# A helical minibinder against Alkalimonas SulA

The binding site on the cell division inhibitor SulA from Alkalimonas posed a mixed chemical problem. Aliphatic and aromatic side chains lay among charged residues and exposed backbone groups, so a binder had to cover nonpolar surface while supplying hydrogen-bond partners to the polar atoms beside it.

Target sequence: MSSPQSRKQTSMNISNQPGLHYCLPSAEQQESRYLHELLQQQQHAKGWTLILAPETTSLKVLADMEVFQQSRTLLIHRKQIQDLAGTLKKAILAGTCSCIINFAELTDLQQTHELSLLAESCGCAVYCFTTNTSWCH

Starting 63-residue binder: SDEEREILDKFFENQKKLHELLPELRAKDESKYEEIWEILLSDEISNEEIIKLIEEIEKILKQ

Predicted complex (target, then binder):
Amino acid sequence: MSSPQSRKQTSMNISNQPGLHYCLPSAEQQESRYLHELLQQQQHAKGWTLILAPETTSLKVLADMEVFQQSRTLLIHRKQIQDLAGTLKKAILAGTCSCIINFAELTDLQQTHELSLLAESCGCAVYCFTTNTSWCH
Amino acid sequence: SDEEREILDKFFENQKKLHELLPELRAKDESKYEEIWEILLSDEISNEEIIKLIEEIEKILKQ
């Protein structure tokens, strides 16, 4: 069952609506495909894409993607974040980023709701990825 | 805090400058591009190091 020409199923329908989106890949290969499709979608956007707090494994996968190397991306590592909600609010309000790929876990439900409303009003799509096994059920 | 926000703003602006230079670097010196690309993705990178990378790239592009 090998199909080296299975590229005809490379497109995924990823919503580009402003607001928060939870991306719950069932496996690391699905995460890679999701990230690749998301970045391809953003190649037509005029804004920047922010990569927030990626895990080392996710960053290695991204680094090997040609679409990532060609993308207008900004990167903030976990070590550089003292206030996740504040960092997200700043990025959303700045208008620089039309897309944020967030690997950090948002644990405060009220802050998450406020961030969702803010992203909607500012025209920013925030995609929350997690490698936490509680999300991969 | 206002201080943390100013640091983040500077980090964004410096990264944008670096990314705007990378395509020209790749075209002129691909080996150096690959070296700098790996440094940029390191979790050890700082604003000072990004500024130094920008200066290094600008020197290369003037050659």

All structures and outcomes described here were computed, and none was measured in the laboratory.

In the starting model, binder helix 1 placed L8, F12 and Q15 against a surface that included target L50, L74 and I76. Helix 2 set W37 and L41 against target F68, and the following loop reached target H77, K79 and Q80. Each trial introduced binder mutations into the best design so far, the current lead, and was compared with it.

## Trial 1: R5T and E34R

Per the model, R5T with E34R probably enhanced recognition of the target, and the variant became the current lead. On helix 1, T5 packed against target K90, which arginine had only grazed. On helix 2, R34 formed a hydrogen bond to target Q69, where glutamate had made no stable contact. Either this bond or the removal of a positive charge near K90 could have helped.

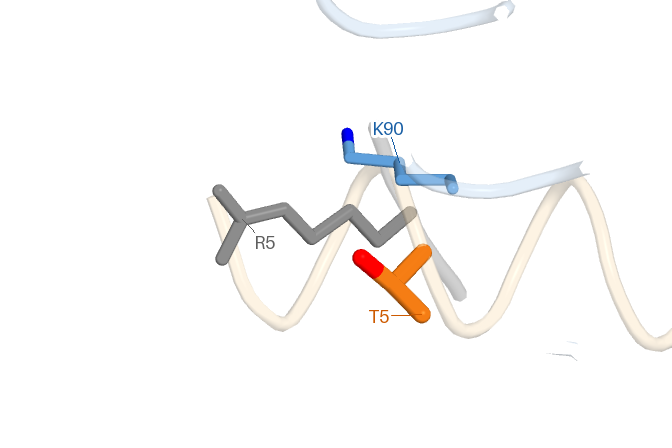
R5T beside target K90, with the old side chain in gray, the new one in orange and the target's residues in blue. The close-ups each come from a single predicted structure, whose polar contacts are dashed; the discussion ignores those that don't recur across predictions.

## Trial 2: F12V and R34S

Variant F12V/R34S was predicted to be affinity-preserving, and the current lead was retained. On helix 1, F12 had touched target L50, L74, I76 and A91, whereas the smaller valine reached only L74. S34 lost the bond to target Q69. A new salt bridge between binder D9 and target K90 may have compensated, but the contacts did not fully explain this tolerance.

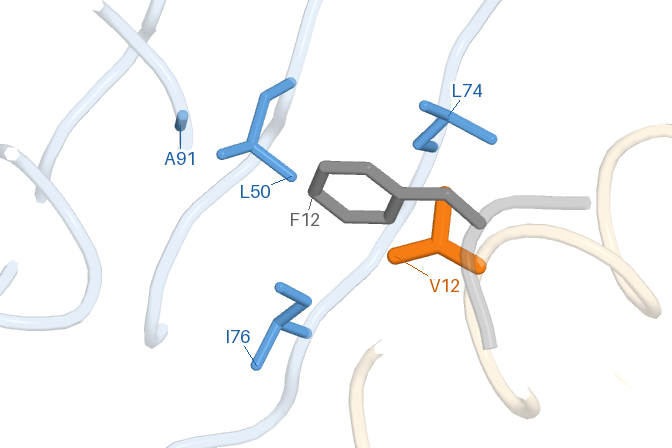
F12V with target L50, L74, I76 and A91.

## Trial 3: Y33L, L41G and D43K

Following Y33L, L41G and D43K, the binder was expected to bind far less tightly and was discarded. It could not be placed reliably on the target. Previously, Y33 had hydrogen-bonded to target Q69, L41 had covered target L59, A63 and F68, and loop residue D43 had touched target H77 and K79. Glycine removed a nonpolar side chain and may have destabilized helix 2, while lysine risked repelling K79, but no single cause was isolated.

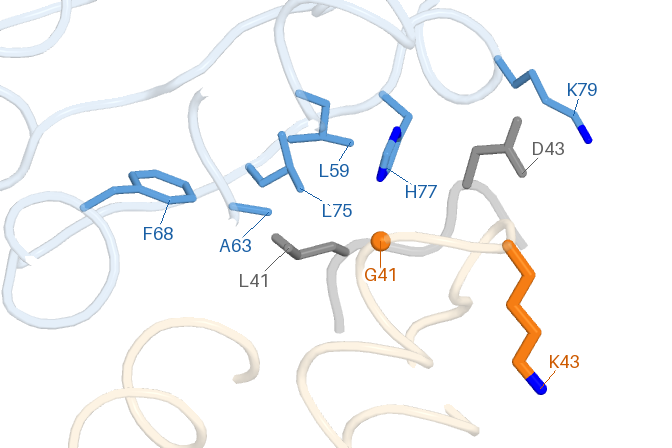
L41G and D43K laid onto the earlier design's pose, with target L59, A63, F68, L75, H77 and K79.

## Trial 4: P23Q

Predicted affinity following P23Q turned out about the same, so the mutation was not kept. The helix 1 proline had made no stable contact, and glutamine only brushed target Q69. Glutamine generally suits a helix better than proline, but that brought no evident advantage at this peripheral position.

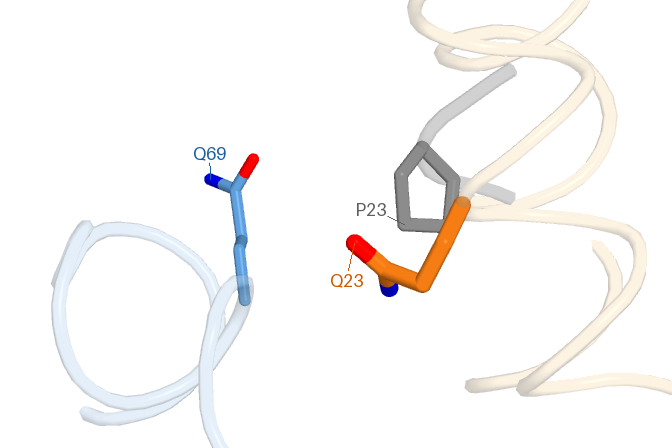
P23Q beside target Q69.

## Trial 5: W37T and L41V

W37T with L41V appeared highly detrimental to modelled binding and was rejected. Threonine lost the tryptophan's contacts with target A63, F68 and Q69. Valine still touched target L59 but gave up A63, F68 and a backbone hydrogen bond to H77. Binder Y33 also lost its bond to Q69. The short, beta-branched replacements probably left helix 2 unable to cover this nonpolar patch.

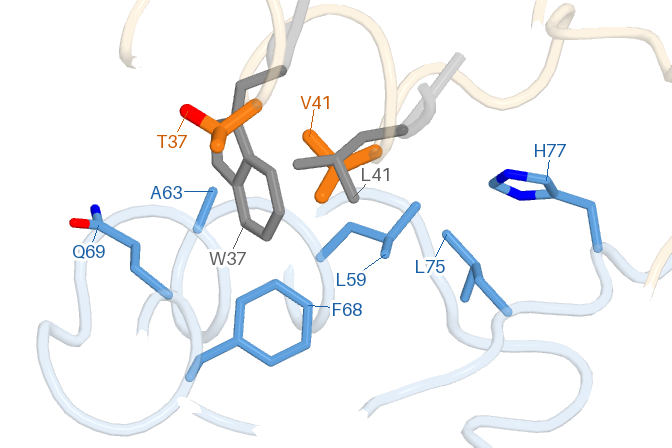
L41V and W37T with target L59, A63, F68, Q69, L75 and H77.

## Trial 6: R26G and S42A

Per the model, R26G with S42A probably impaired recognition severely, and neither was adopted. Glycine eliminated the salt bridge from helix 1 to target E66. A42 preserved the backbone hydrogen bond to target H77, although neighboring L41 lost its own. The missing charge pair and glycine's flexibility were plausible causes, but a contribution from S42A could not be excluded.

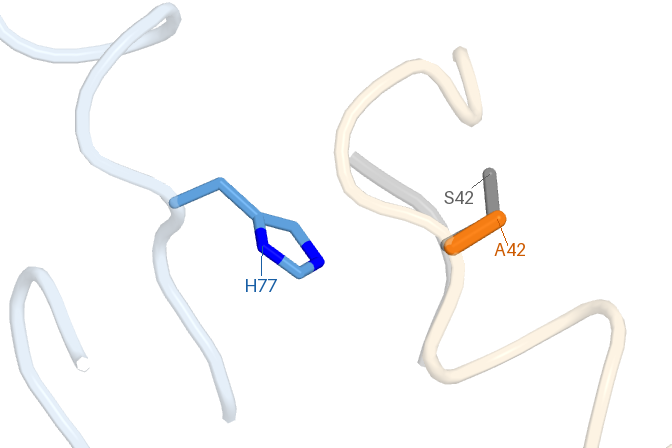
S42A beside target H77.

## Trial 7: H19W

Variant H19W was predicted to be affinity-lowering and was set aside. On helix 1, histidine had rested against target W48 and hydrogen-bonded to the backbone of S71. Tryptophan retained W48, added packing with target T73 and bonded to that residue's backbone instead. Binder W37 lost its hydrogen bond to target A63, but that had also happened in neutral trials. The contacts offered no clear explanation.

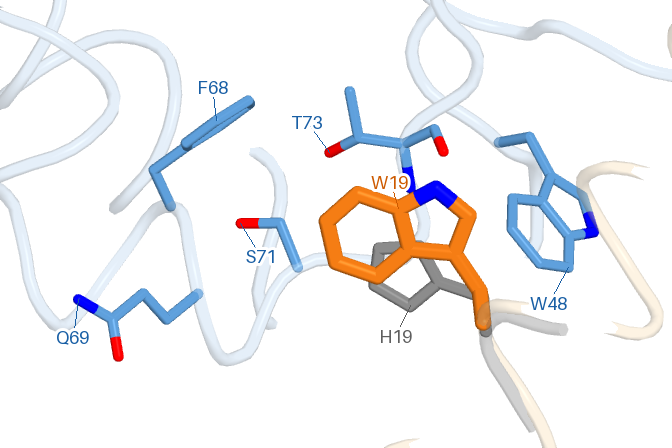
H19W with target W48, F68, Q69, S71 and T73.

## Trial 8: E4D and E20Y

Following E4D and E20Y, the binder was expected to bind about as tightly as the current lead, which stayed in place. Both positions lay on helix 1. The shorter aspartate kept the salt bridge to target K90, suggesting that either acid could serve. Y20 packed against target W48, which glutamate had scarcely reached, while binder L8 exchanged contact with target I76 for K90.

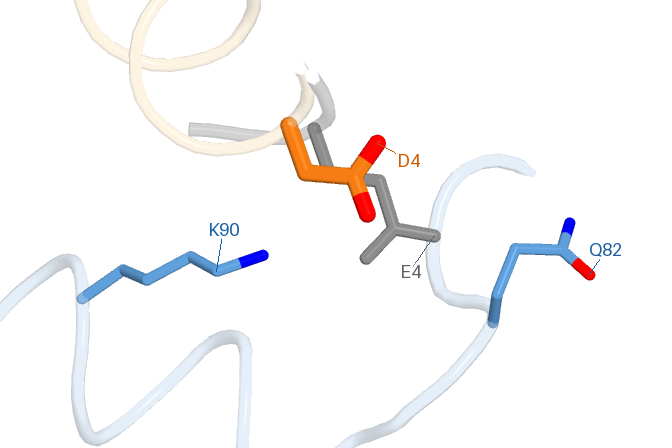
E4D with target Q82 and K90.

## Trial 9: L40W

L40W appeared beneficial to predicted binding and was carried forward. Leucine on helix 2 had made only marginal contact with target L75, whereas tryptophan lay against F68, T73, L74 and L75. The broad indole ring probably filled underused space between the target's helix and strand. Because the mutation was made alone, the gain could be assigned to it.

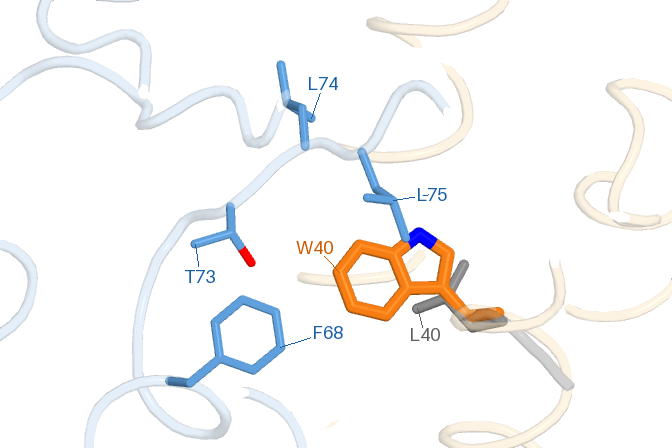
L40W with target F68, T73, L74 and L75.

## Trial 10: Q15I and W37L

Per the model, Q15I with W37L probably weakened recognition greatly, and the current lead stood. No dependable bound structure emerged. Q15 had packed against target L74 and hydrogen-bonded to the backbone of L75, a bond that an isoleucine side chain cannot make. Leucine also offered less surface than W37 had presented to target F68 and Q69. Either loss could have been responsible.

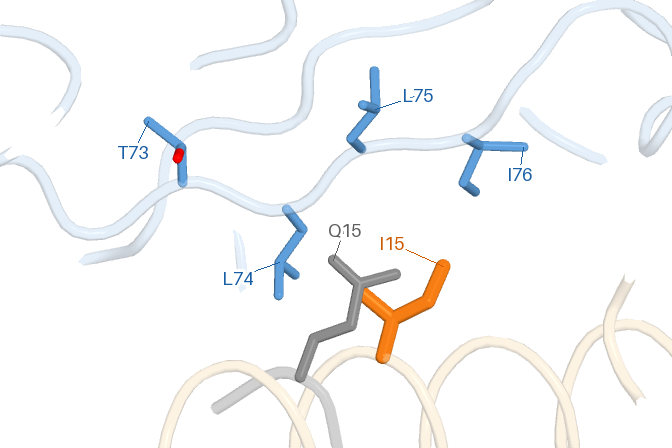
Q15I with target T73, L74, L75 and I76.

## Trial 11: H19Y

Computed affinity following H19Y turned out lower, and the variant was not adopted. Tyrosine maintained contact with target W48 and added S71 and R72, but lost the hydrogen bond that histidine made to the T73 backbone in the current lead. The extra packing apparently did not make up for that bond, although H19W had fared worse even with such a bond.

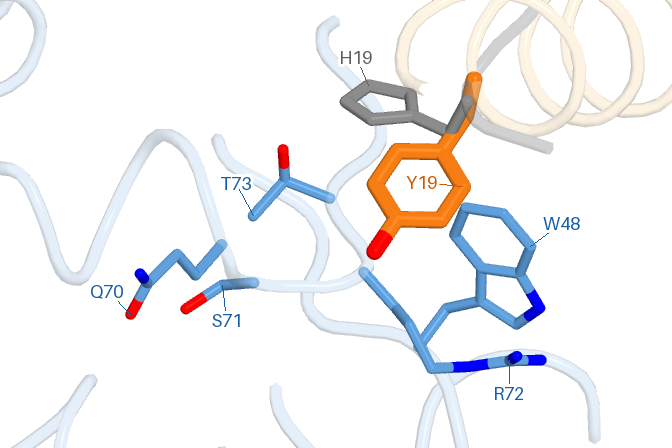
H19Y with target W48, Q70, S71, R72 and T73.

## Trial 12: F11V and Q15W

Variant F11V/Q15W was predicted to be strongly affinity-lowering and was dropped. Its position on the target was uncertain, so only the former contacts could be read. Valine removed the helix 1 ring that had covered target I76 and Q80. Tryptophan replaced the slender amide bonded to the target L75 backbone and may have been too bulky beside that strand.

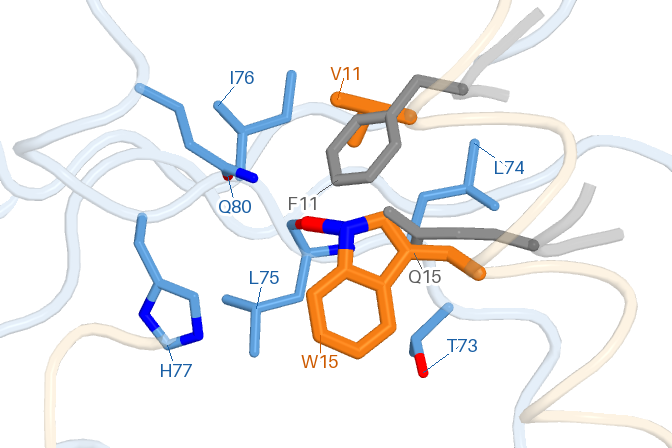
Q15W and F11V with target T73, L74, L75, I76, H77 and Q80.

## Trial 13: Q15K, W40E and S42A

Following Q15K, W40E and S42A, the binder was expected to bind much less tightly, and none was retained. The model found no trustworthy binding arrangement. Lysine replaced the amide at target L75, and glutamate replaced the ring against F68, T73, L74 and L75. Burying charges on this largely nonpolar surface would probably be costly. S42 had bonded to target H77 through its backbone, as alanine also did in trial 6.

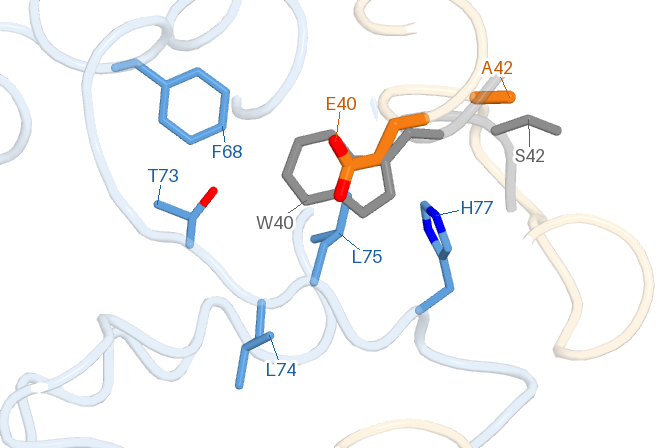
W40E and S42A with target F68, T73, L74, L75 and H77.

## Trial 14: K16Y, S42N and I45H

Predicted affinity following K16Y, S42N and I45H turned out far lower, leaving the current lead unchanged. On helix 1, Y16 kept target W48, reached L74 and hydrogen-bonded to T96. H45 preserved the backbone bond to target Q80, but N42 lost contact with H77. The adjacent loop contacts rearranged, and binder E4 lost its salt bridge to target K90. These disturbances may have outweighed the added packing, though their source was not isolated.

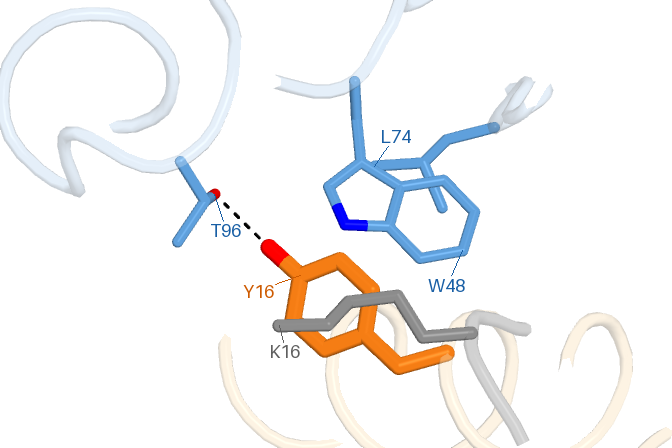
K16Y with target W48, L74 and T96.

## Trial 15: H19Y, P23Q and I45S

Together, H19Y, P23Q and I45S appeared beneficial to modelled binding, and all three entered the current lead. Y19 touched target W48, S71 and R72 as in trial 11, but now also hydrogen-bonded to the backbone of Q70. Q23 grazed target Q69, and S45 kept the backbone bond to Q80. Elsewhere, binder R34 bonded to target Q69, W37 gained A63 and E44 gained H77, while S42 and D43 lost contacts.

H19Y alone had been unfavorable, and P23Q alone neutral in an earlier design. The gain could therefore have come from I45S, which was never tried separately, or from the combination.

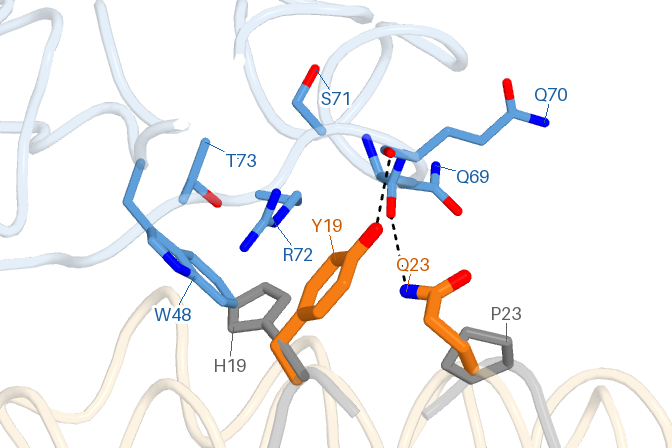
H19Y and P23Q with target W48, Q69, Q70, S71, R72 and T73.

## Trial 16: K16R

Per the model, K16R probably left recognition of the target intact, and lysine was retained. Arginine touched the same target residues, W48 and T96, consistent with one long, positively charged side chain substituting for another. Contacts around the binder's loop shifted without evident net effect.

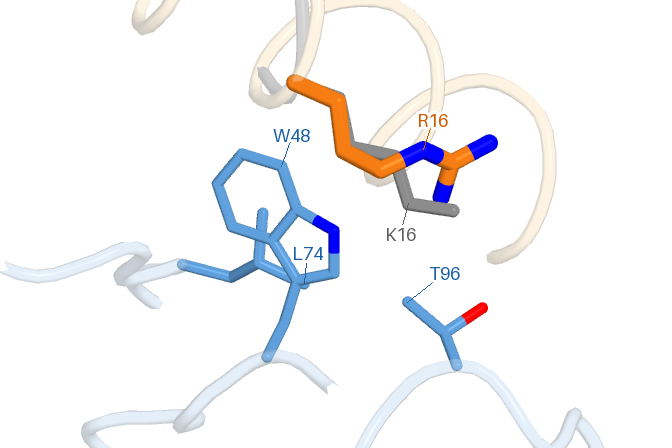
K16R with target W48, L74 and T96.

## The final design

The best design came from trial 15 and carried R5T, H19Y, P23Q, E34R, L40W and I45S. It was predicted to be far better than the starting binder, and its interface was modelled with confidence.

Final sequence: SDEETEILDKFFENQKKLYELLQELRAKDESKYREIWEIWLSDESSNEEIIKLIEEIEKILKQ

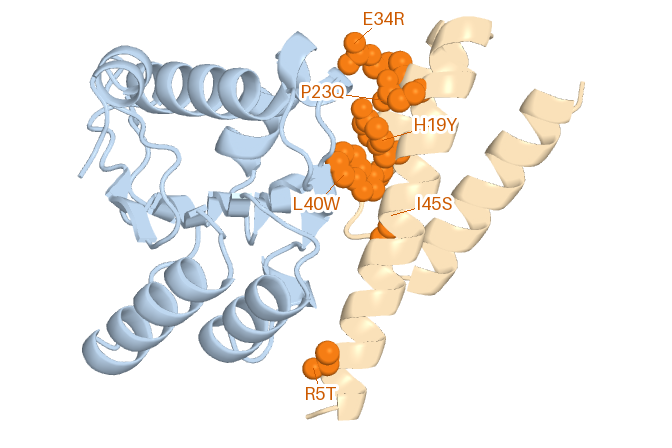
The final complex, with the target in pale blue, the binder in pale orange and side chains that differ from the start as orange spheres.

## What the target wanted from a binder

The predictions favored large hydrophobic side chains on binder helix 2, with W37, W40 and L41 gathered around target F68. Tryptophan at position 40 had the clearest support, since it helped on its own. The favored polar contacts were binder Q15 at the target L75 backbone and R26 opposite target E66. Every variant replacing Q15, R26, W37, W40 or L41 fared far worse, although each also carried other mutations.

The predictions allowed more freedom elsewhere on the binder: either acid at position 4 opposite target K90, lysine or arginine at 16, and valine at 12 together with serine at 34. Position 45 bonded to target Q80 through its backbone with every side chain tried. At position 19, histidine was preferred over larger rings introduced alone, and tyrosine was favored only alongside Q23 and S45. On this evidence, the changes to avoid were shrinking or charging the hydrophobic face of helix 2, replacing the amide at position 15, and putting glycine at helical contact positions.